Editing a nanobody against a Bombilactobacillus DUF1934 protein

The target is a DUF1934 domain-containing protein from Bombilactobacillus, possibly a single domain of it: MAILIDIEGVILTERQAQKVQVQLAIQTRQNGQQDNYGVTEIGQAVKIGPQLYLRYQETAGEQEVKVLFKIAADNLLTIKRSVKNQSPTKLVFSRLQDQIINYPTDYGDLILITHTKKMRLLIAQAPLLGKIDLEYSLRSPNGLIGDYNLRLLFKS

The starting binder is a 120-residue nanobody: EVQLVESGGGLVQPGGSLRLSCAASGFTISNYDMAWFRQAPGKEREFVAESLASGGLAYGASVVGRFTMSRDDSKNTVYLQMNSLRAEDTAVYYCAADDDSVDDLPIDYWGQGTLVTVSS

The site lies mostly on the target's β-strands. It combines basic residues (Arg55, Lys66, Lys70, Lys80, Lys90) with nonpolar and aromatic ones (Ile48, Tyr53, Leu68, Leu76, Ile101, Tyr103). The nanobody meets it with its CDR loops and part of its framework. Numbering runs sequentially along each chain and follows no antibody scheme.

All structures and binding outcomes here are computed, with no affinity measurements behind them. Each variant is compared with the baseline, the best design up to that point.

What does D100I/D108N do in CDR3? It is predicted to weaken binding. Binder Asp100 forms a salt bridge with target Lys80, while Asp108 only grazes target Ile48, Gln51 and Tyr53. The variant has no reliable docked position, so its contacts are unknown. Losing the salt bridge is a plausible cause, but the edits are not tested separately.

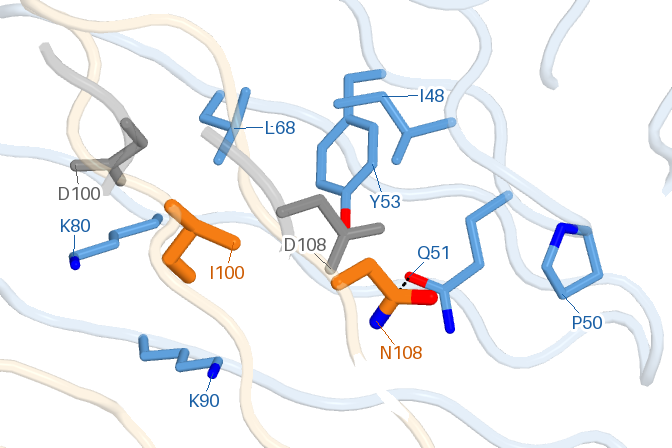
D100I/D108N near target Ile48, Tyr53, Lys80 and Lys90, with old side chains in gray, new ones in orange and target residues in blue. Throughout, dashed lines are the polar contacts of just the one model drawn; some don't hold up in repeat predictions, and the text doesn't count them.

How does S101A/Y109F, also in CDR3, fare? The calculation disfavors it. Each edit removes a hydroxyl from a binder residue with no consistent target contact, yet the complex can no longer be placed with confidence. The contacts do not explain this.

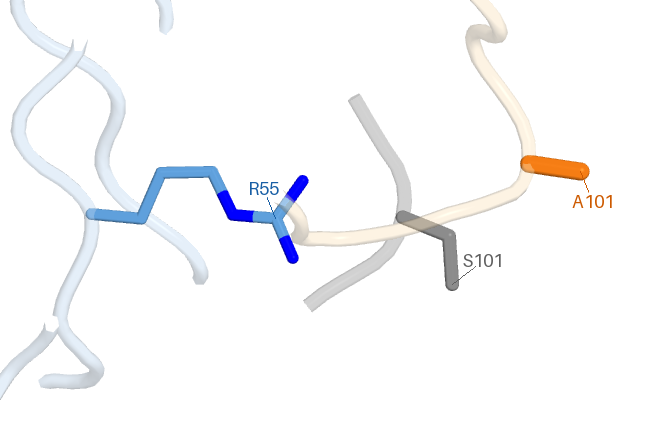
S101A near target Arg55, with the variant laid onto the earlier design's pose.

What about D104F in the same loop? This variant is inferior by the score. Binder Asp104 hydrogen-bonds through its backbone to target Arg55, and with phenylalanine no dependable pose emerges. Since a backbone bond needs no particular side chain, the large hydrophobic ring may simply fit poorly here.

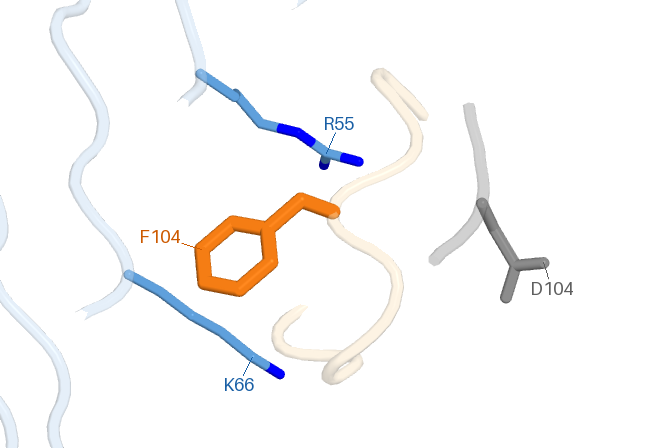
D104F near target Arg55 and Lys66, with the variant laid onto the earlier design's pose.

What comes of L57S/D104R, spanning CDR2 and CDR3? It is predicted to bind much more tightly and becomes the baseline. Both positions keep their backbone hydrogen bonds, 57 to target Asn102 and 104 to target Arg55. The pose shifts, bringing binder framework residues Arg45 and Glu46 against target Asp74 and Leu96, respectively. The gain may come from this reseating, and neither edit can be credited alone.

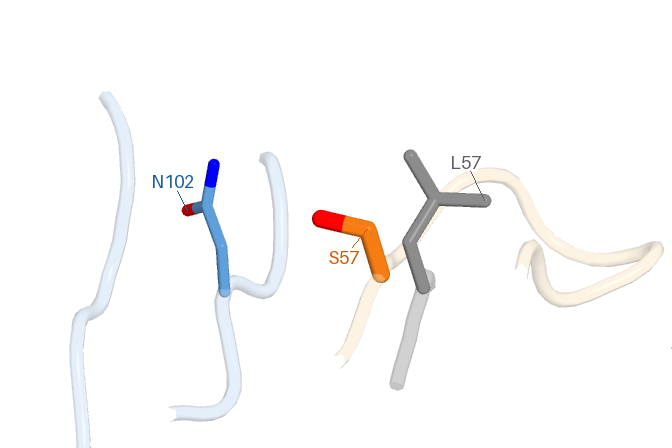
L57S beside target Asn102.

How does V102F/D108F change things in CDR3? It is predicted to stabilize the complex greatly, and both edits are carried forward. Binder Val102 lies against target Lys66, Leu68 and Lys80, whereas Phe102 lies against Arg55, Tyr56 and Lys66, keeping the backbone bond to Arg55. Phe108 turns a glancing contact into packing on target Pro50 and Gln51. Binder Asp100 also gains target Tyr53 and a salt bridge to Lys70, and binder Leu105 reaches target Arg15. The rings probably help seat the whole loop, though their separate shares are unknown.

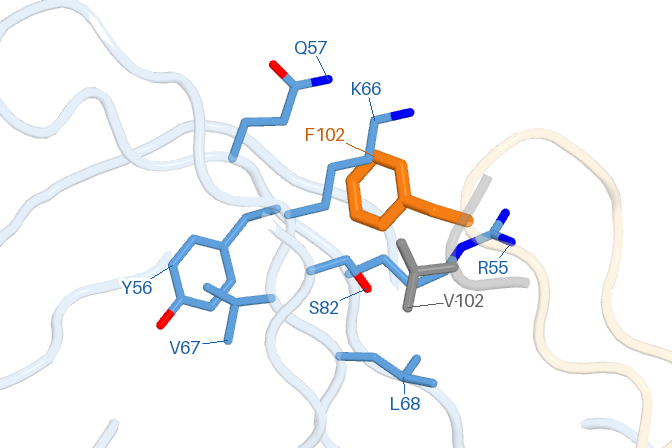
V102F among target Arg55, Tyr56, Lys66 and Leu68.

What is the effect of L52W in CDR2? A large boost to binding is predicted, and this variant becomes the baseline. Binder Leu52 touches only target Lys90, while tryptophan also covers Ile101 and Tyr103. Binder Ala58 gives up its contact with Ile101, and Asp100 gains a salt bridge to target Lys90. The credit belongs to this single edit, probably because the broad indole spans the lysine's aliphatic stem and the neighboring hydrophobic surface.

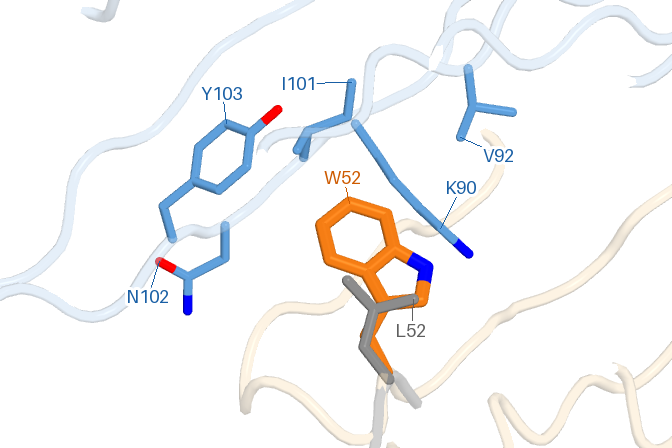
L52W against target Lys90, Ile101 and Tyr103.

Does S101T in CDR3 make a difference? The score is essentially unchanged, so serine stays. Threonine retains the backbone hydrogen bond to target Arg55. Some nearby contacts lapse, including the bridge from binder Asp100 to target Lys90, which suggests that this bridge is dispensable.

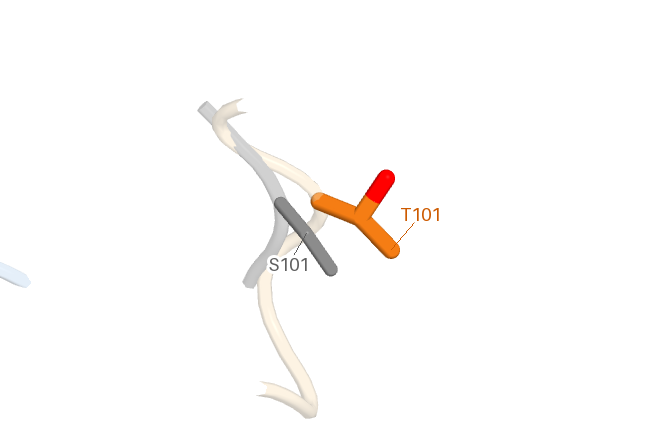
S101T, with no target residue close enough to be drawn.

What happens with I107V in CDR3? Predicted binding stays about the same, and the edit is not kept. Either side chain only brushes target Ile48 and Tyr53, so trimming a carbon removes little. Neighboring binder Pro106 loses contact with Ile48 at no evident cost.

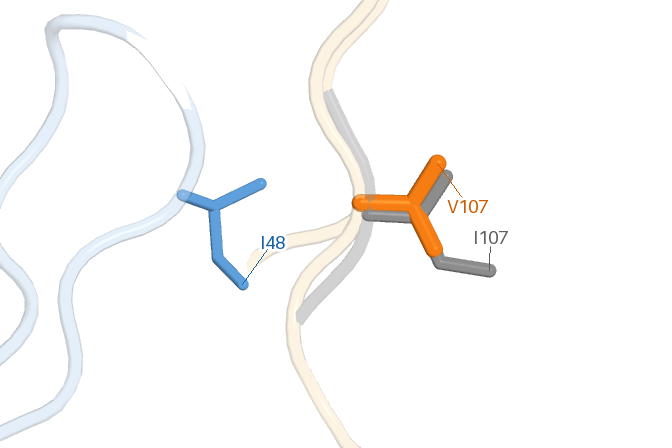
I107V near target Ile48.

How does W52M/R104D, in CDR2 and CDR3, compare? It is predicted to bind more weakly and is set aside. Binder Met52 still meets target Lys90 and Tyr103 but misses Ile101, which binder Ala58 touches again. The bridge from binder Asp100 to target Lys90 goes, while Asp104 preserves the backbone bond to target Arg55. Reduced coverage at 52 would fit the L52W result, but the charge reversal at 104 may contribute.

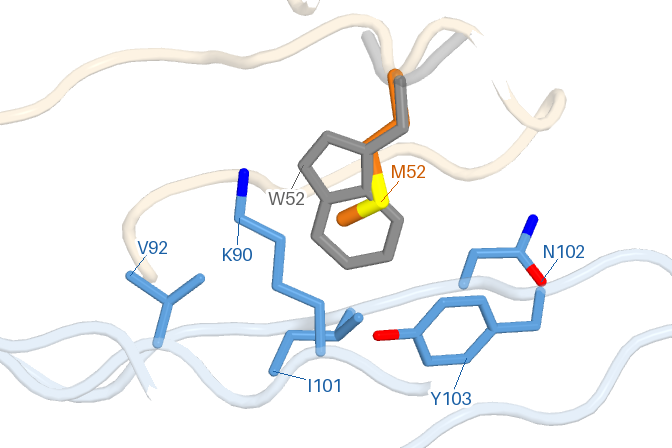
W52M beside target Lys90, Ile101 and Tyr103.

What does S54K do in CDR2? The calculation has no real preference, and the baseline stands. Binder Ser54 hardly reaches target Pro88, whereas the longer lysine rests on it. Binder Phe102 meanwhile loses target Val67. Extra contact with this target loop seems to add little.

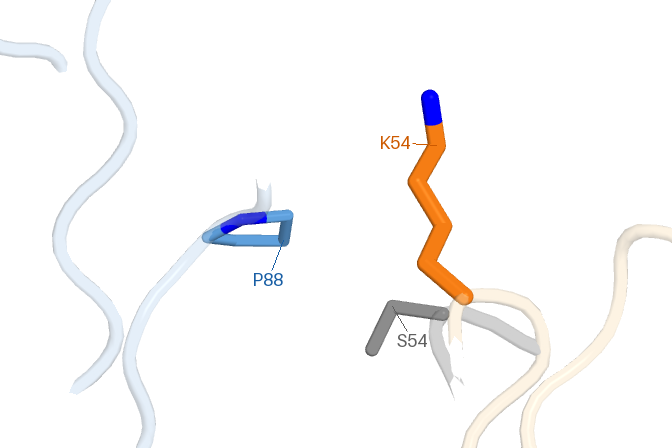
S54K beside target Pro88.

What about F102L in CDR3? It is about level by the score and is not adopted. In the current baseline, binder Phe102 contacts target Lys66, Val67, Leu68, Lys80 and Ser82. Leucine keeps only Lys66 and Leu68 and loses the backbone bond to target Arg55. A smaller hydrophobic side chain apparently suffices, so an aromatic ring is not essential here.

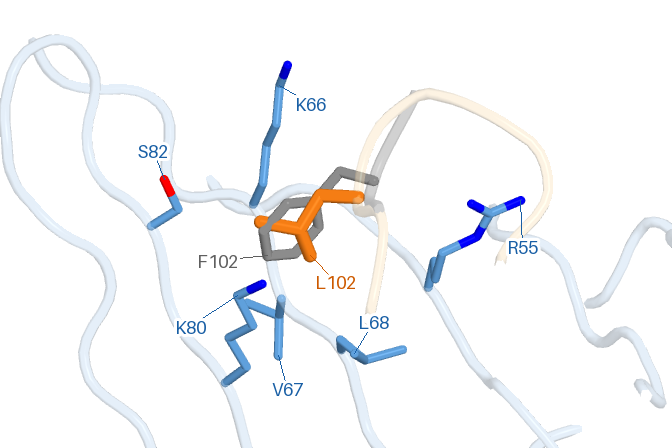
F102L among target Arg55, Lys66, Leu68 and Lys80.

How does Y59F/L105V, in CDR2 and CDR3, fare? No clear change in binding is predicted, and neither edit is kept. Binder residue 59 pairs backbone to backbone with target Ile100, which needs no tyrosine hydroxyl. Binder Leu105 lies against target Arg15 and Ile48, while valine merely skims Ile48, suggesting that this packing is of minor value.

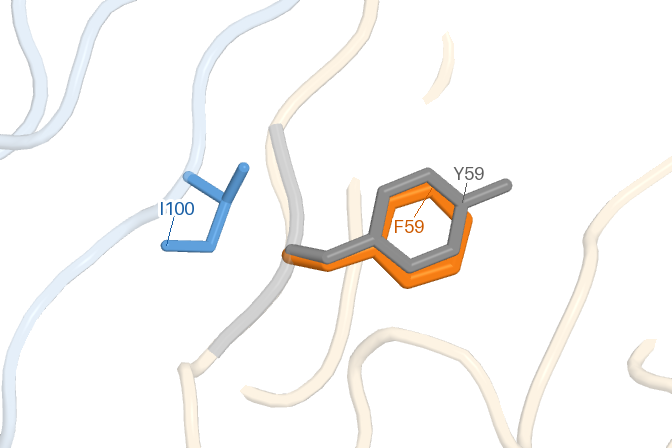
Y59F beside target Ile100.

What follows from E50M in CDR2? It is predicted to destabilize the complex severely and is discarded. Binder Glu50 forms a salt bridge with target Lys90, whereas neutral methionine settles on target Leu76 and the pose shifts. In the binder framework, Phe37 loses target Leu76 and Glu44 loses its hydrogen bond to target Asn75. New contacts, including a bridge from binder Asp33 to target Lys70, do not compensate. The glutamate's charge probably helps hold the nanobody in register.

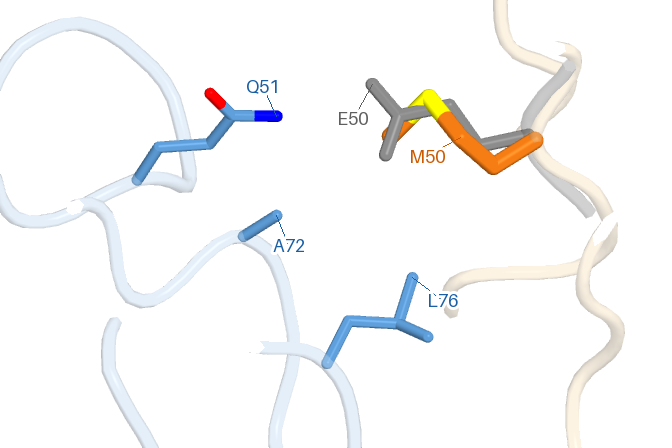
E50M near target Gln51, Ala72 and Leu76, with the old binder laid onto the new pose.

Does A53S/S101E, in CDR2 and CDR3, alter the picture? The calculation rates it about the same, so the baseline remains. Binder position 53 has no lasting target contact with either residue. Glu101 keeps the backbone bond to target Arg55 but gains no salt bridge. As with S101T, the backbone appears to do the work.

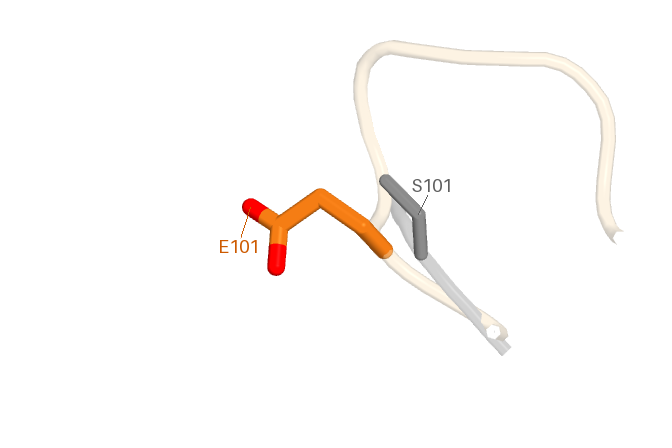
S101E, with no target residue close enough to be drawn.

What is the result of G56R in CDR2? It is predicted to diminish binding and is dropped. Binder Gly56 sits at the fringe of target Asn102 and Pro104. Arginine hydrogen-bonds to the backbone of target Pro88 and lies against Tyr103 and Pro104. However, binder Trp52 loses target Ile101 and Asp100 loses its bridge to target Lys90. Replacing the flexible glycine may disturb CDR2 enough to outweigh the new contacts.

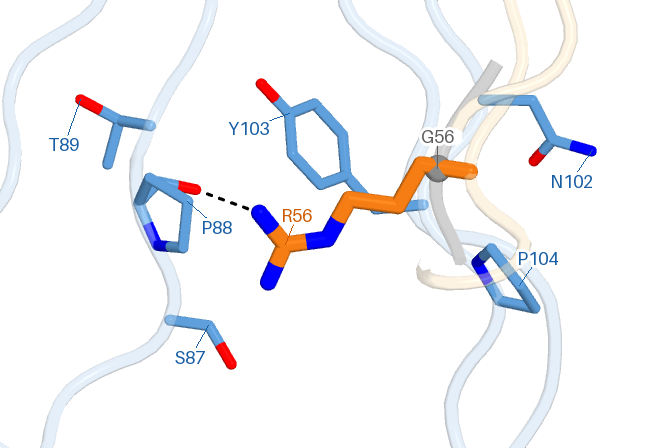
G56R near target Pro88, Tyr103 and Pro104.

How does F102W/R104N in CDR3 compare? Predicted binding is roughly unchanged, and neither edit goes forward. Binder Trp102 keeps target Lys66 and Val67 but trades Leu68, Lys80 and Ser82 for Arg55, Tyr56 and Gln57. Both edited positions retain their backbone bonds to Arg55. Binder Asp100 and Asp103 lose bridges to target Lys90 and Lys66, respectively. Unless the edits offset each other, position 104 does not need a positive charge.

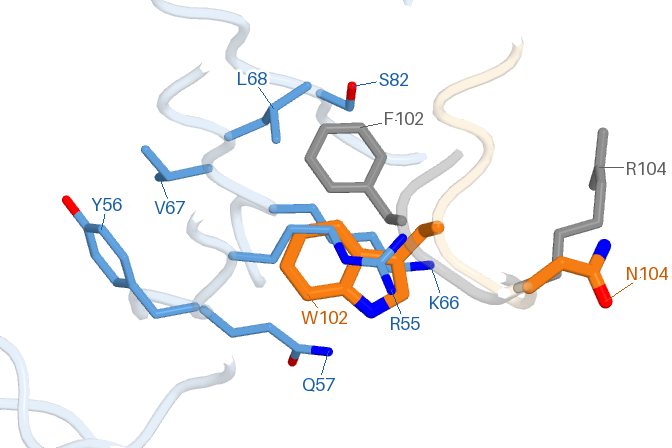
F102W/R104N near target Arg55, Tyr56, Gln57 and Lys66.

What does D100E/P106I do in CDR3? It is on a par with the baseline by the score and is not retained. Binder Glu100 preserves the salt bridges to target Lys70, Lys80 and Lys90, but loses packing on Tyr53 and Leu68 and the backbone bond to Lys80. Binder Ile106 keeps proline's contacts with target Ile48, Tyr53 and Arg55, missing Val46. Conserving charge at 100 and nonpolar character at 106 may be enough.

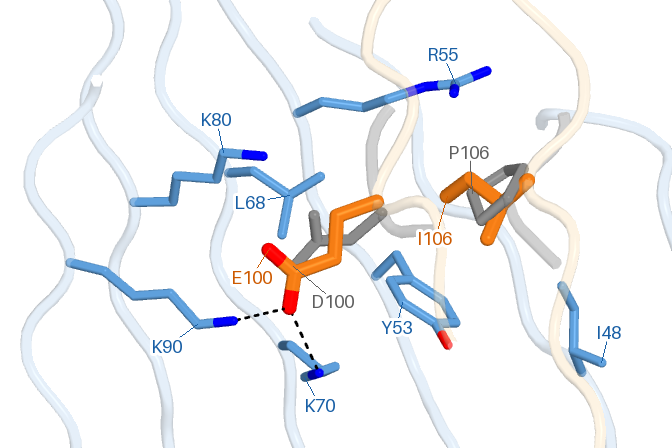
D100E/P106I near target Ile48, Tyr53, Lys70, Lys80 and Lys90.

What comes of G55W in CDR2? The predicted stability of the complex hardly moves, and glycine stays. Binder Gly55 scarcely meets target Pro104, whereas tryptophan spreads over Pro88, Thr89, Lys90 and Tyr103. Binder Trp52 also gains target Val92. The contacts do not explain why this added packing brings no benefit.

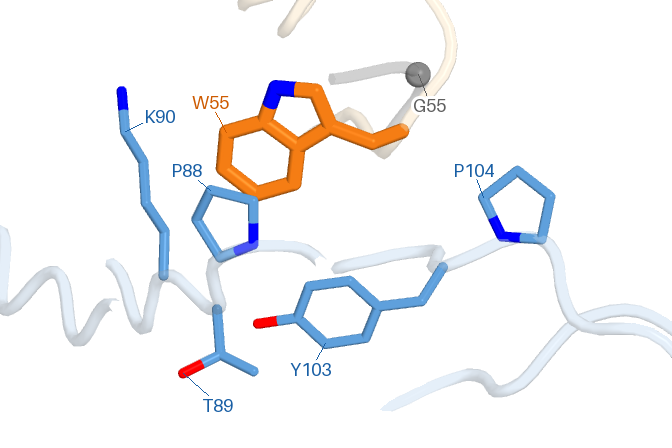
G55W against target Pro88, Thr89, Lys90 and Tyr103.

The best design overall carries L52W/L57S/V102F/D104R/D108F. It is far superior to the start by the score, and its interface is predicted with confidence.

Its sequence is: EVQLVESGGGLVQPGGSLRLSCAASGFTISNYDMAWFRQAPGKEREFVAESWASGGSAYGASVVGRFTMSRDDSKNTVYLQMNSLRAEDTAVYYCAADDDSFDRLPIFYWGQGTLVTVSS

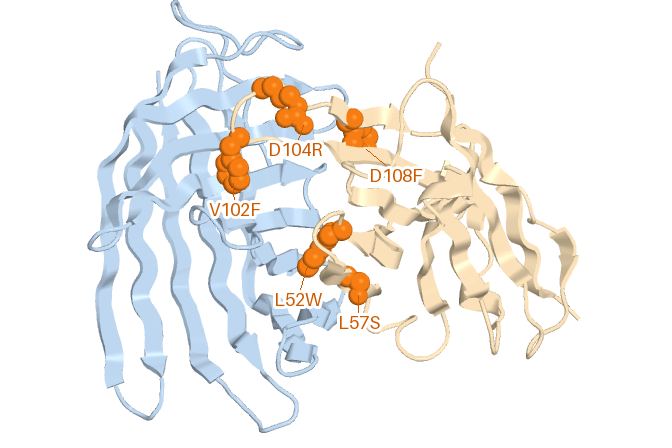
The whole final complex, with the target in pale blue, the binder in pale orange and side chains that differ from the start as orange spheres.

For this target, the predictions favor acidic side chains facing the lysines. Binder Glu50, paired with target Lys90, has the clearest support. Position 100 takes aspartate or glutamate against target Lys70, Lys80 and Lys90. Binder Asp33 and Asp98 add salt bridges, though neither is tested by an edit.

The predictions also favor nonpolar packing around those charges, above all binder Trp52 across target Lys90, Ile101 and Tyr103. Position 102 accepts leucine, phenylalanine or tryptophan near target Lys66. Phe108 against target Pro50 and Gln51 belongs to a favored pair of edits, and position 106 accepts proline or isoleucine. Binder framework residues Phe37 and Phe47 cover target Leu76.

Backbone hydrogen bonds complete the modelled interface, from binder 57 and 59 to target Asn102 and Ile100, and from binder 101, 102 and 104 to target Arg55. Side chains have some latitude there, with polar ones tolerated at 101 and 104. The calculations argue against methionine at 50, arginine at 56 and, at least in the starting design, phenylalanine at 104. Removing the acid at 100 or shrinking Trp52 also looks risky, while extra bulk at 54 or 55 adds contacts without a predicted gain in binding.